Researcher: The target is a type II toxin-antitoxin system HicA family toxin from Bacteroidota: MAAFKPIKTKCFIAFLKYKKCVEKRSKGSHHQYKCPGCWRTITIRPKDKNIPPLHVMTNLKSMGVSMADFKAWADKNC

The starting design is a 79-residue minibinder: HEGGEETEEDAAQQAREERALRRVFREYYRLRKTFSSREILRRIRRLLRRLIREGRLDPDMARIFLEYLTIQLAEEENQ

The predicted pose of the binder on its target:
């Protein structure tokens, strides 16, 4: 289903920390991050090498962050 | 809903949007077999506008998809 170049999980976790998200208590294979101003927690599977493009988009929307801003940051930090 | 963090309507809306996005990804895969980047963008924009008009996709989500697709196609052209 994913048509796009994958985004590395480590890269997205670093971005969450950059945006001041804090990790909540983990539940098994899933880690949850609470981001400022976000109506829901962001769930990450840290053992997955990549995050599906669909989830990258839904996470960024929930965080109120544009894809362009994420990519600009990622180009310099990942 | 103290225990859930989300309402039943919020979950239904998210599922609806995910189905719409999966439809758009599928269409992209079909188009990339035949069309140039410019034509792919034109056709995907048309599909996204239709999904928004039908209430099946949030305009903010459509914008994020277009940003992602535009970046992806530009990178592929430079490879």
């Amino acid at each position: 289903m994913a048509a796009f170049k994958p985004i590395k999980t480590k890269c997205f976790i670093a971005f969450l920390k950059y945006k001041k998200c804090v990790e909540k208590r983990s539940k098994g294979s899933h880690h949850q991050y609470k981001c400022p101003g976000c109506w829901r927690t962001i769930t990450i599977r840290p053992k997955d090498k990549n995050i599906p493009p669909l989830h990258v988009m839904t996470n960024l929307k929930s965080m109120g962050v544009s894809m362009a801003d994420f990519k600009a940051w990622a180009d310099k930090n990942c | 809903h103290e225990g859930g963090e989300e309402t039943e309507e919020d979950a239904a809306q998210q599922a609806r949007e995910e189905r719409a996005l999966r439809r758009v990804f599928r269409e992209y895969y079909r188009l990339r077999k035949t069309f140039s980047s410019r034509e792919i963008l034109r056709r995907i924009r048309r599909l996204l506008r239709r999904l928004i008009r039908e209430g099946r996709l949030d305009p903010d989500m459509a914008r994020i998809f277009l940003e992602y697709l535009t970046i992806q196609l530009a990178e592929e052209e430079n490879q």

What does the site look like?

Modeller: Every structure and binding outcome here is computed, not measured. The target offers a nonpolar patch made of Phe4, Pro53, Leu54, Met57 and Met67. The binder covers it with Leu21 and Phe25 from helix 1, and Met61, Ile64, Phe65, Tyr68 and Leu69 from helix 3. Around it, binder Glu17 and Asp58 form salt bridges with target Lys61, and binder Glu75 pairs with target Lys71.

Researcher: What does D10E/Q14L do to the starting design?

Modeller: It is predicted to be highly beneficial. In helix 1, binder Asp10 has no lasting contact and Gln14 only grazes target Trp39. After the edits, Glu10 rests on that tryptophan, and Leu14 meets target Trp39, Arg40 and Thr58. Binder Thr7 and Ala11 also settle against Trp39. A longer acid and a nonpolar leucine plausibly extend the buried surface, though neither edit is isolated. This becomes the best design so far.

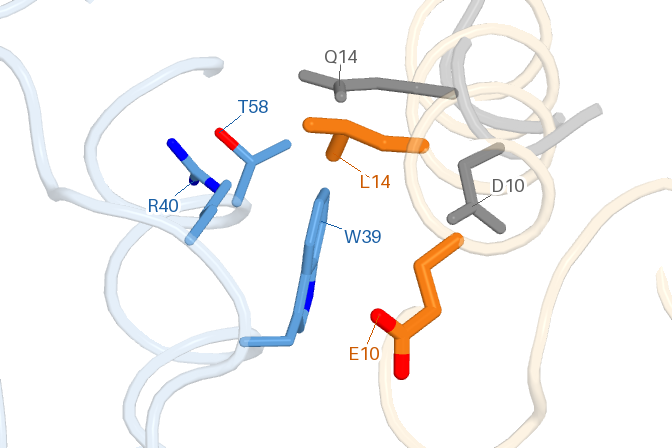
Q14L and D10E beside target Trp39, Arg40 and Thr58, with old side chains gray, new ones orange and target residues blue. Here and below, any dashes link polar atoms that lie close in one sampled model; the description keeps to bonds found in a majority of the models.

Researcher: And adding E2G/A11E?

Modeller: The pair is predicted to be neutral. Binder position 2, in a loop, has no stable target contact either way. Glu11 lies against target Trp39 as the alanine does, while binder Thr7 leaves that ring. Neither edit is kept.

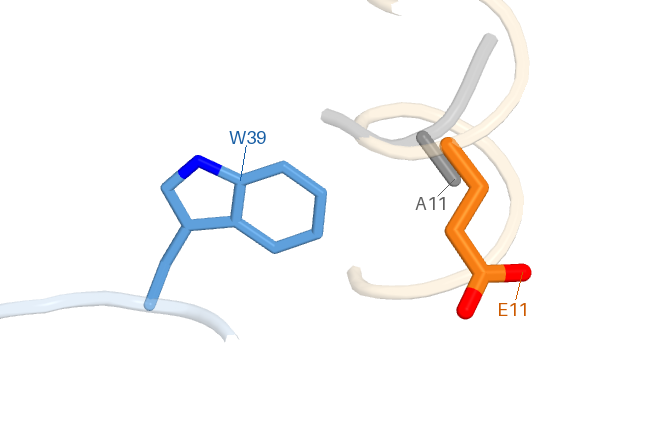
A11E next to target Trp39.

Researcher: What about M61L/Q72A, in helix 3?

Modeller: That variant is predicted to be harmless, with no gain, so it is set aside. Binder Leu61 keeps methionine's contacts with target Met57 and Lys61, but not Thr58. Ala72 still touches target Phe4 but lacks glutamine's hydrogen bonds to the backbone of target Ala3 and Lys5. Contacts around target Trp39 also rearrange. Leucine seems an adequate nonpolar substitute, and those hydrogen bonds look dispensable here.

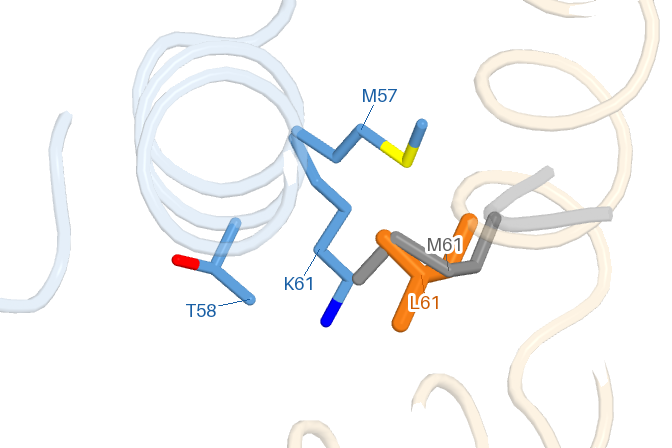
M61L with target Met57, Thr58 and Lys61.

Researcher: How does E17Q/L69F fare?

Modeller: It is predicted to be severely deleterious, and is dropped. Beforehand, binder Glu17 pairs with target Lys61, and Leu69 sits against target Phe4. The variant cannot be placed reliably, so its contacts are unknown. Removing the charge or crowding Phe4 with a larger ring could each be responsible.

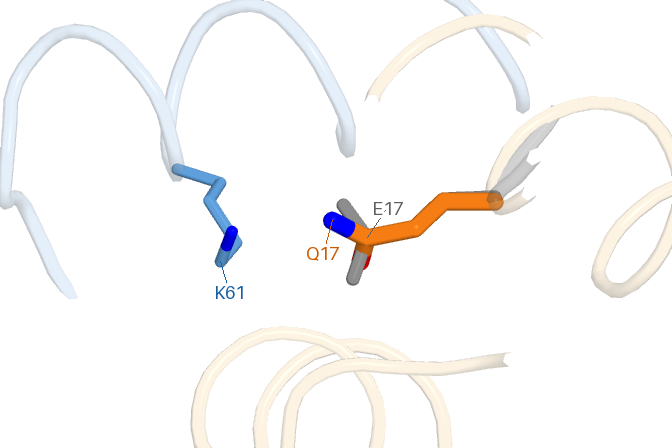
E17Q near target Lys61, with the variant laid onto the earlier design's pose.

Researcher: What happens with Y29V/I64A?

Modeller: These edits are predicted to be very harmful, and are not kept. Val29 in helix 1 loses tyrosine's contact with target Ala3. Ala64 in helix 3 retains target Met57 and Met67 but no longer reaches Lys61. Binder Leu21 also leaves target Met57, and Phe25 leaves target Pro53 and Leu54. Shrinking both side chains may loosen the fit across the nonpolar patch.

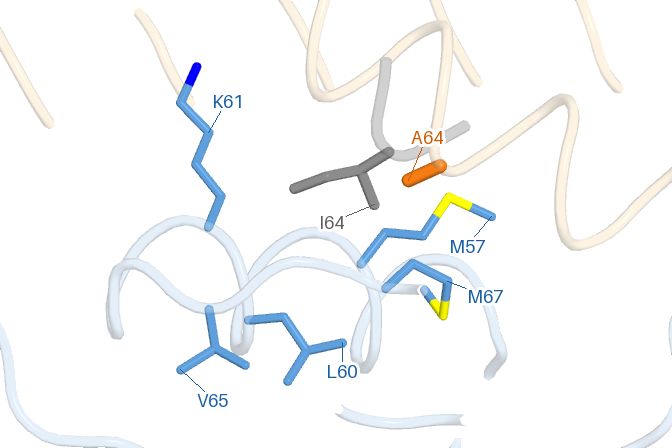
I64A among target Met57, Leu60, Lys61, Val65 and Met67.

Researcher: And F25L/E67S?

Modeller: It is predicted to be strongly deleterious, so the best design so far stands. Binder Phe25 spans target Phe4, Pro53, Leu54 and Met57, whereas leucine reaches only Phe4 and Leu54. Binder Ser67 still touches target Met67 but lacks glutamate's hydrogen bonds to the backbone of target Met67 and Ala68. Binder Leu21 and Met61 lose target Met57 too. Thinner nonpolar cover and lost backbone bonds probably both count.

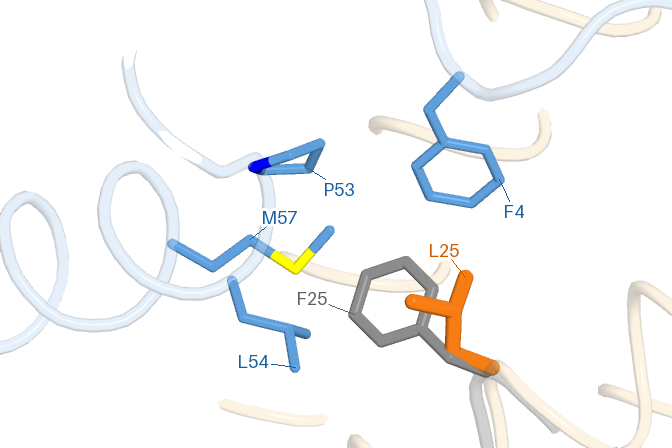
F25L facing target Phe4, Pro53, Leu54 and Met57.

Researcher: What does L14Q/D60E give?

Modeller: A variant that is predicted to be harmful, and is discarded. Restoring glutamine removes binder Leu14's contacts with target Trp39, Arg40 and Thr58, and binder Thr7 and Ala11 come off Trp39. Position 60 in helix 3 touches target Lys61 with either acid. That suggests the leucine matters, although it is not changed alone.

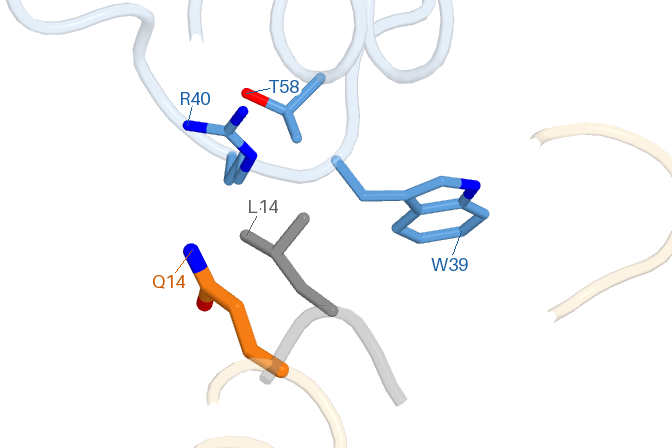
L14Q beside target Trp39, Arg40 and Thr58.

Researcher: How about E10F/Y29M?

Modeller: The combination is predicted to be very harmful, and is not adopted. Binder Phe10 keeps target Trp39 and adds Arg40, while Met29 touches target Ala3 as tyrosine does, so the local contacts do not explain the result. Elsewhere, binder Thr7 and Ala11 lose Trp39, and Leu21 loses target Met57, perhaps because helix 1 sits differently.

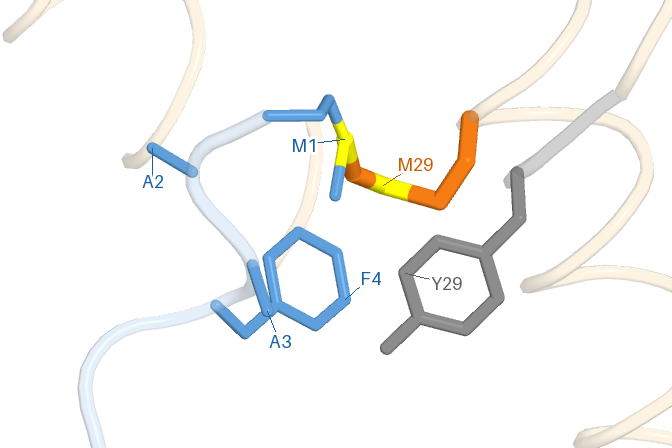
Y29M by target Met1, Ala2, Ala3 and Phe4.

Researcher: What is the outcome for A11E/D58S?

Modeller: It is predicted to be helpful, and becomes the best design so far. Binder position 11 stays on target Trp39. In the binder's loop, Ser58 gives up aspartate's salt bridge and only brushes target Lys61, which binder Asp60 also leaves. These contacts offer no clear reason for a gain. A11E is neutral alongside E2G, which hints at D58S or the combination without settling it.

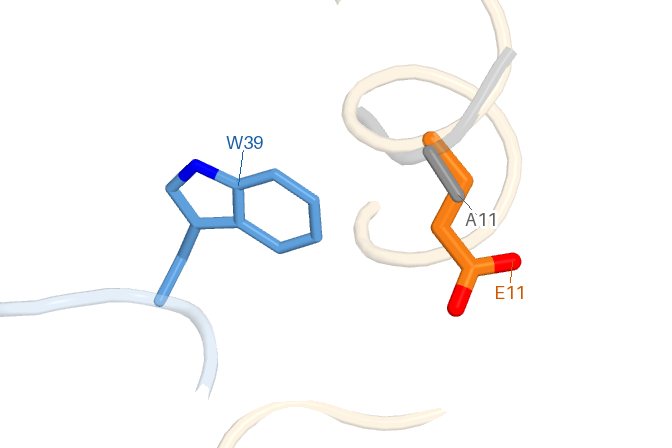
A11E against target Trp39.

Researcher: From there, what about E18K/Y29A?

Modeller: This helix 1 pair is predicted to be beneficial, and both edits carry forward. Binder Glu18 only skims target Leu54 and Thr58, while Lys18 lies against Thr58, possibly thanks to its longer hydrocarbon stem. Ala29 gives up tyrosine's contacts with target Met1 and Ala3, and binder Tyr68 regains target Val56. The tyrosine at 29 thus appears unnecessary, which casts suspicion on I64A and E10F in the earlier pairs.

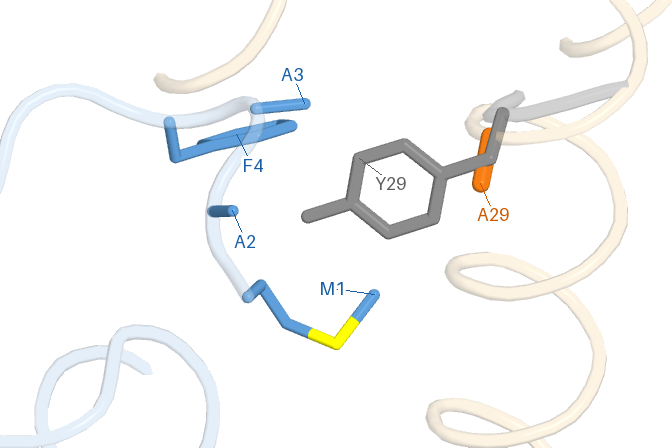
Y29A by target Met1, Ala2, Ala3 and Phe4.

Researcher: And R26W/Q72N?

Modeller: Its effect is predicted to be neutral, and it is not kept. Binder position 26 in helix 1 makes no persistent target contact as arginine or tryptophan. The shorter Asn72 still touches target Phe4 and bonds to the backbone of Lys5, losing the bond to Ala3. That matches the earlier tolerance of alanine there.

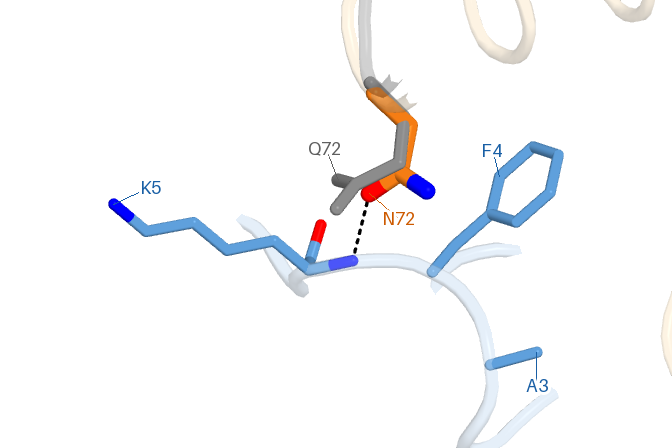
Q72N with target Ala3, Phe4 and Lys5.

Researcher: How does R26F/R32K compare?

Modeller: It is predicted to be harmless but no improvement, so the best design so far is unchanged. Binder Phe26, like arginine, finds no steady partner on the target. Further along helix 1, Arg32 rests on target Ala3, which Lys32 hardly reaches. That contact seems to contribute little.

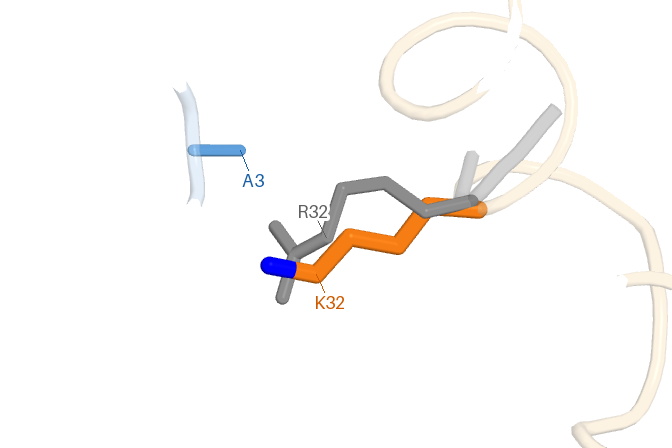
R32K near target Ala3.

Researcher: What comes of Y68F/L69F?

Modeller: The variant is predicted to be highly deleterious, and is dropped. Without the hydroxyl, binder Phe68 loses the hydrogen bond to the backbone of target Lys5 and the contact with Val56, though it keeps target Phe4, Pro53, Met57 and Met67. Binder Phe69 touches Phe4 as leucine does. The lost bond may matter, but L69F also appears in the earlier E17Q pair, so its bulk is suspect too.

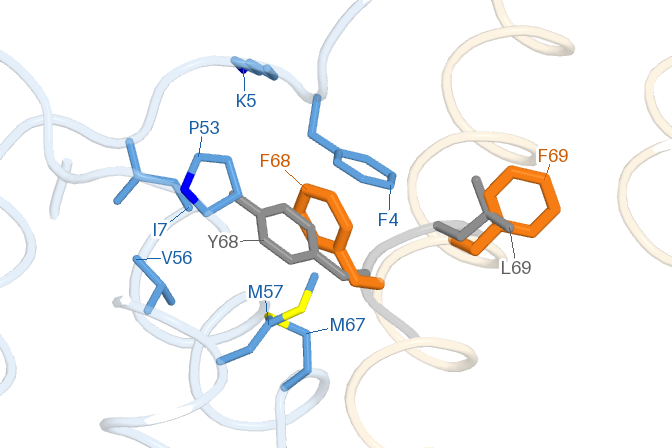
Y68F and L69F among target Phe4, Lys5, Ile7, Pro53, Val56, Met57 and Met67.

Researcher: What about E11L/L69E?

Modeller: It is predicted to be very harmful, and neither edit stays. Binder Leu11 keeps glutamate's contact with target Trp39, but Glu69 loses leucine's hold on target Phe4. Binder Leu21 and Tyr68 also lose target Met57 and Val56, respectively. A likely reason is that a carboxylate is costly to bury against a phenyl ring, though E11L may contribute.

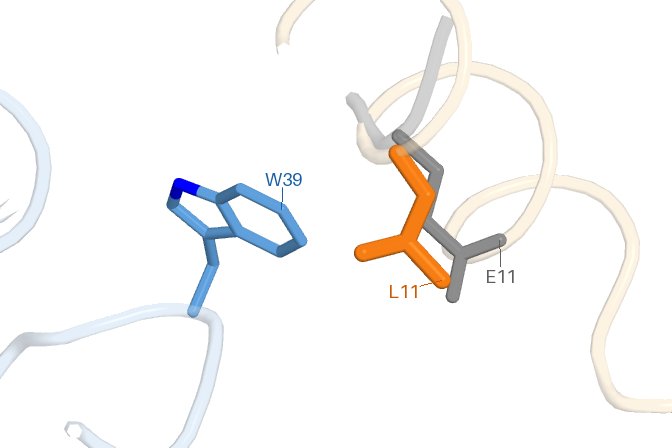
E11L next to target Trp39.

Researcher: And L21N/M61A?

Modeller: Together they are predicted to be severely harmful, and are rejected. Binder Leu21 normally covers target Leu54 and Met57, while Met61 covers target Met57, Thr58 and Lys61. No dependable arrangement emerges for the variant. Making one side chain polar and truncating the other presumably strips the cover around Met57.

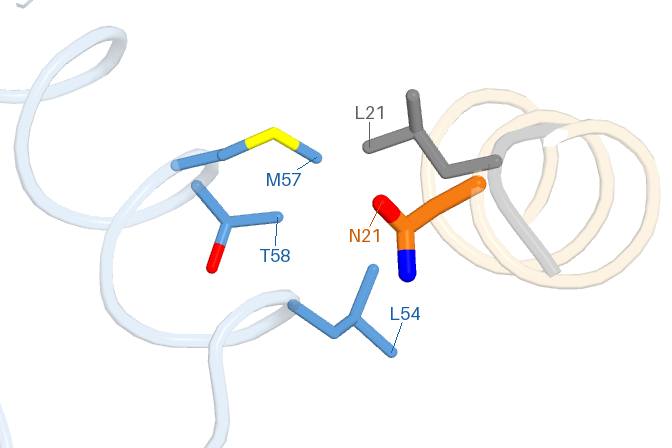
L21N near target Leu54, Met57 and Thr58, with the variant laid onto the earlier design's pose.

Researcher: How does L21Y/E67H do?

Modeller: That pair is predicted to be strongly deleterious. Binder Tyr21 keeps target Leu54 and Met57. Binder His67 touches target Met67 and Ala68, but without glutamate's hydrogen bonds to their backbone. Despite some new contacts, binder Met61, Ile64 and Tyr68 lose target Met57, Met67 and Val56, respectively. The larger ring at 21, the missing bonds, or both may unsettle helix 3. It is not kept.

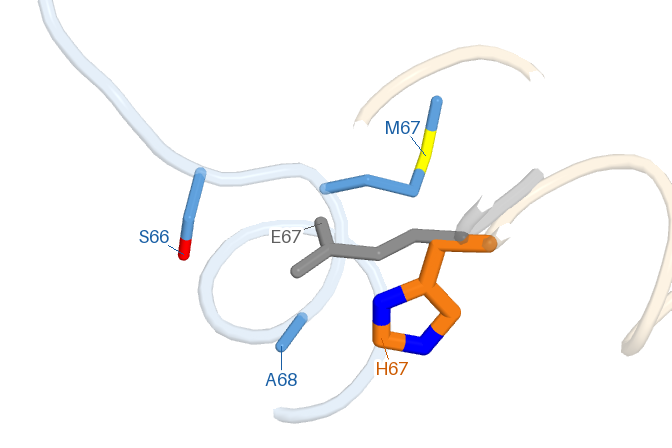
E67H beside target Ser66, Met67 and Ala68.

Researcher: Which design is best overall?

Modeller: The one carrying D10E/A11E/Q14L/E18K/Y29A/D58S. It is predicted to be far better than the start, with a confidently modelled interface: HEGGEETEEEEAQLAREKRALRRVFREYARLRKTFSSREILRRIRRLLRRLIREGRLSPDMARIFLEYLTIQLAEEENQ

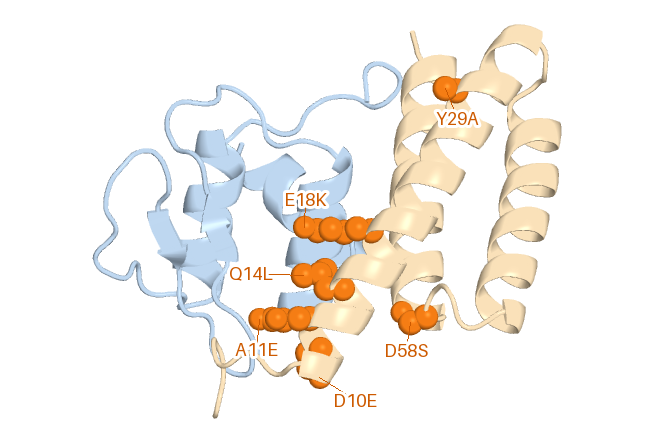
The whole final complex, with the target pale blue, the binder pale orange and side chains that differ from the start as orange spheres.

Researcher: So what does this target want from a binder?

Modeller: The predictions favor close nonpolar cover of target Phe4, Pro53, Leu54, Met57 and Met67. On the binder, that means leucines at 21 and 69, aromatic rings at 25, 65 and 68, isoleucine at 64, and methionine or leucine at 61. They also favor extending toward target Trp39 and Thr58 with Leu14, accompanied by Glu10, Glu11 and Lys18. The preferred polar anchors are binder Glu17 against target Lys61, and binder Glu67 and the Tyr68 hydroxyl against the target backbone.

Binder positions 26, 32 and 72 tolerate the substitutions tried, and 29 and 58 accept alanine and serine. Because the edits come in pairs, individual blame is inferred, but the predictions argue against shrinking the central nonpolar side chains, making them polar, removing those anchors, or placing aromatic rings at 10, 21 or 69.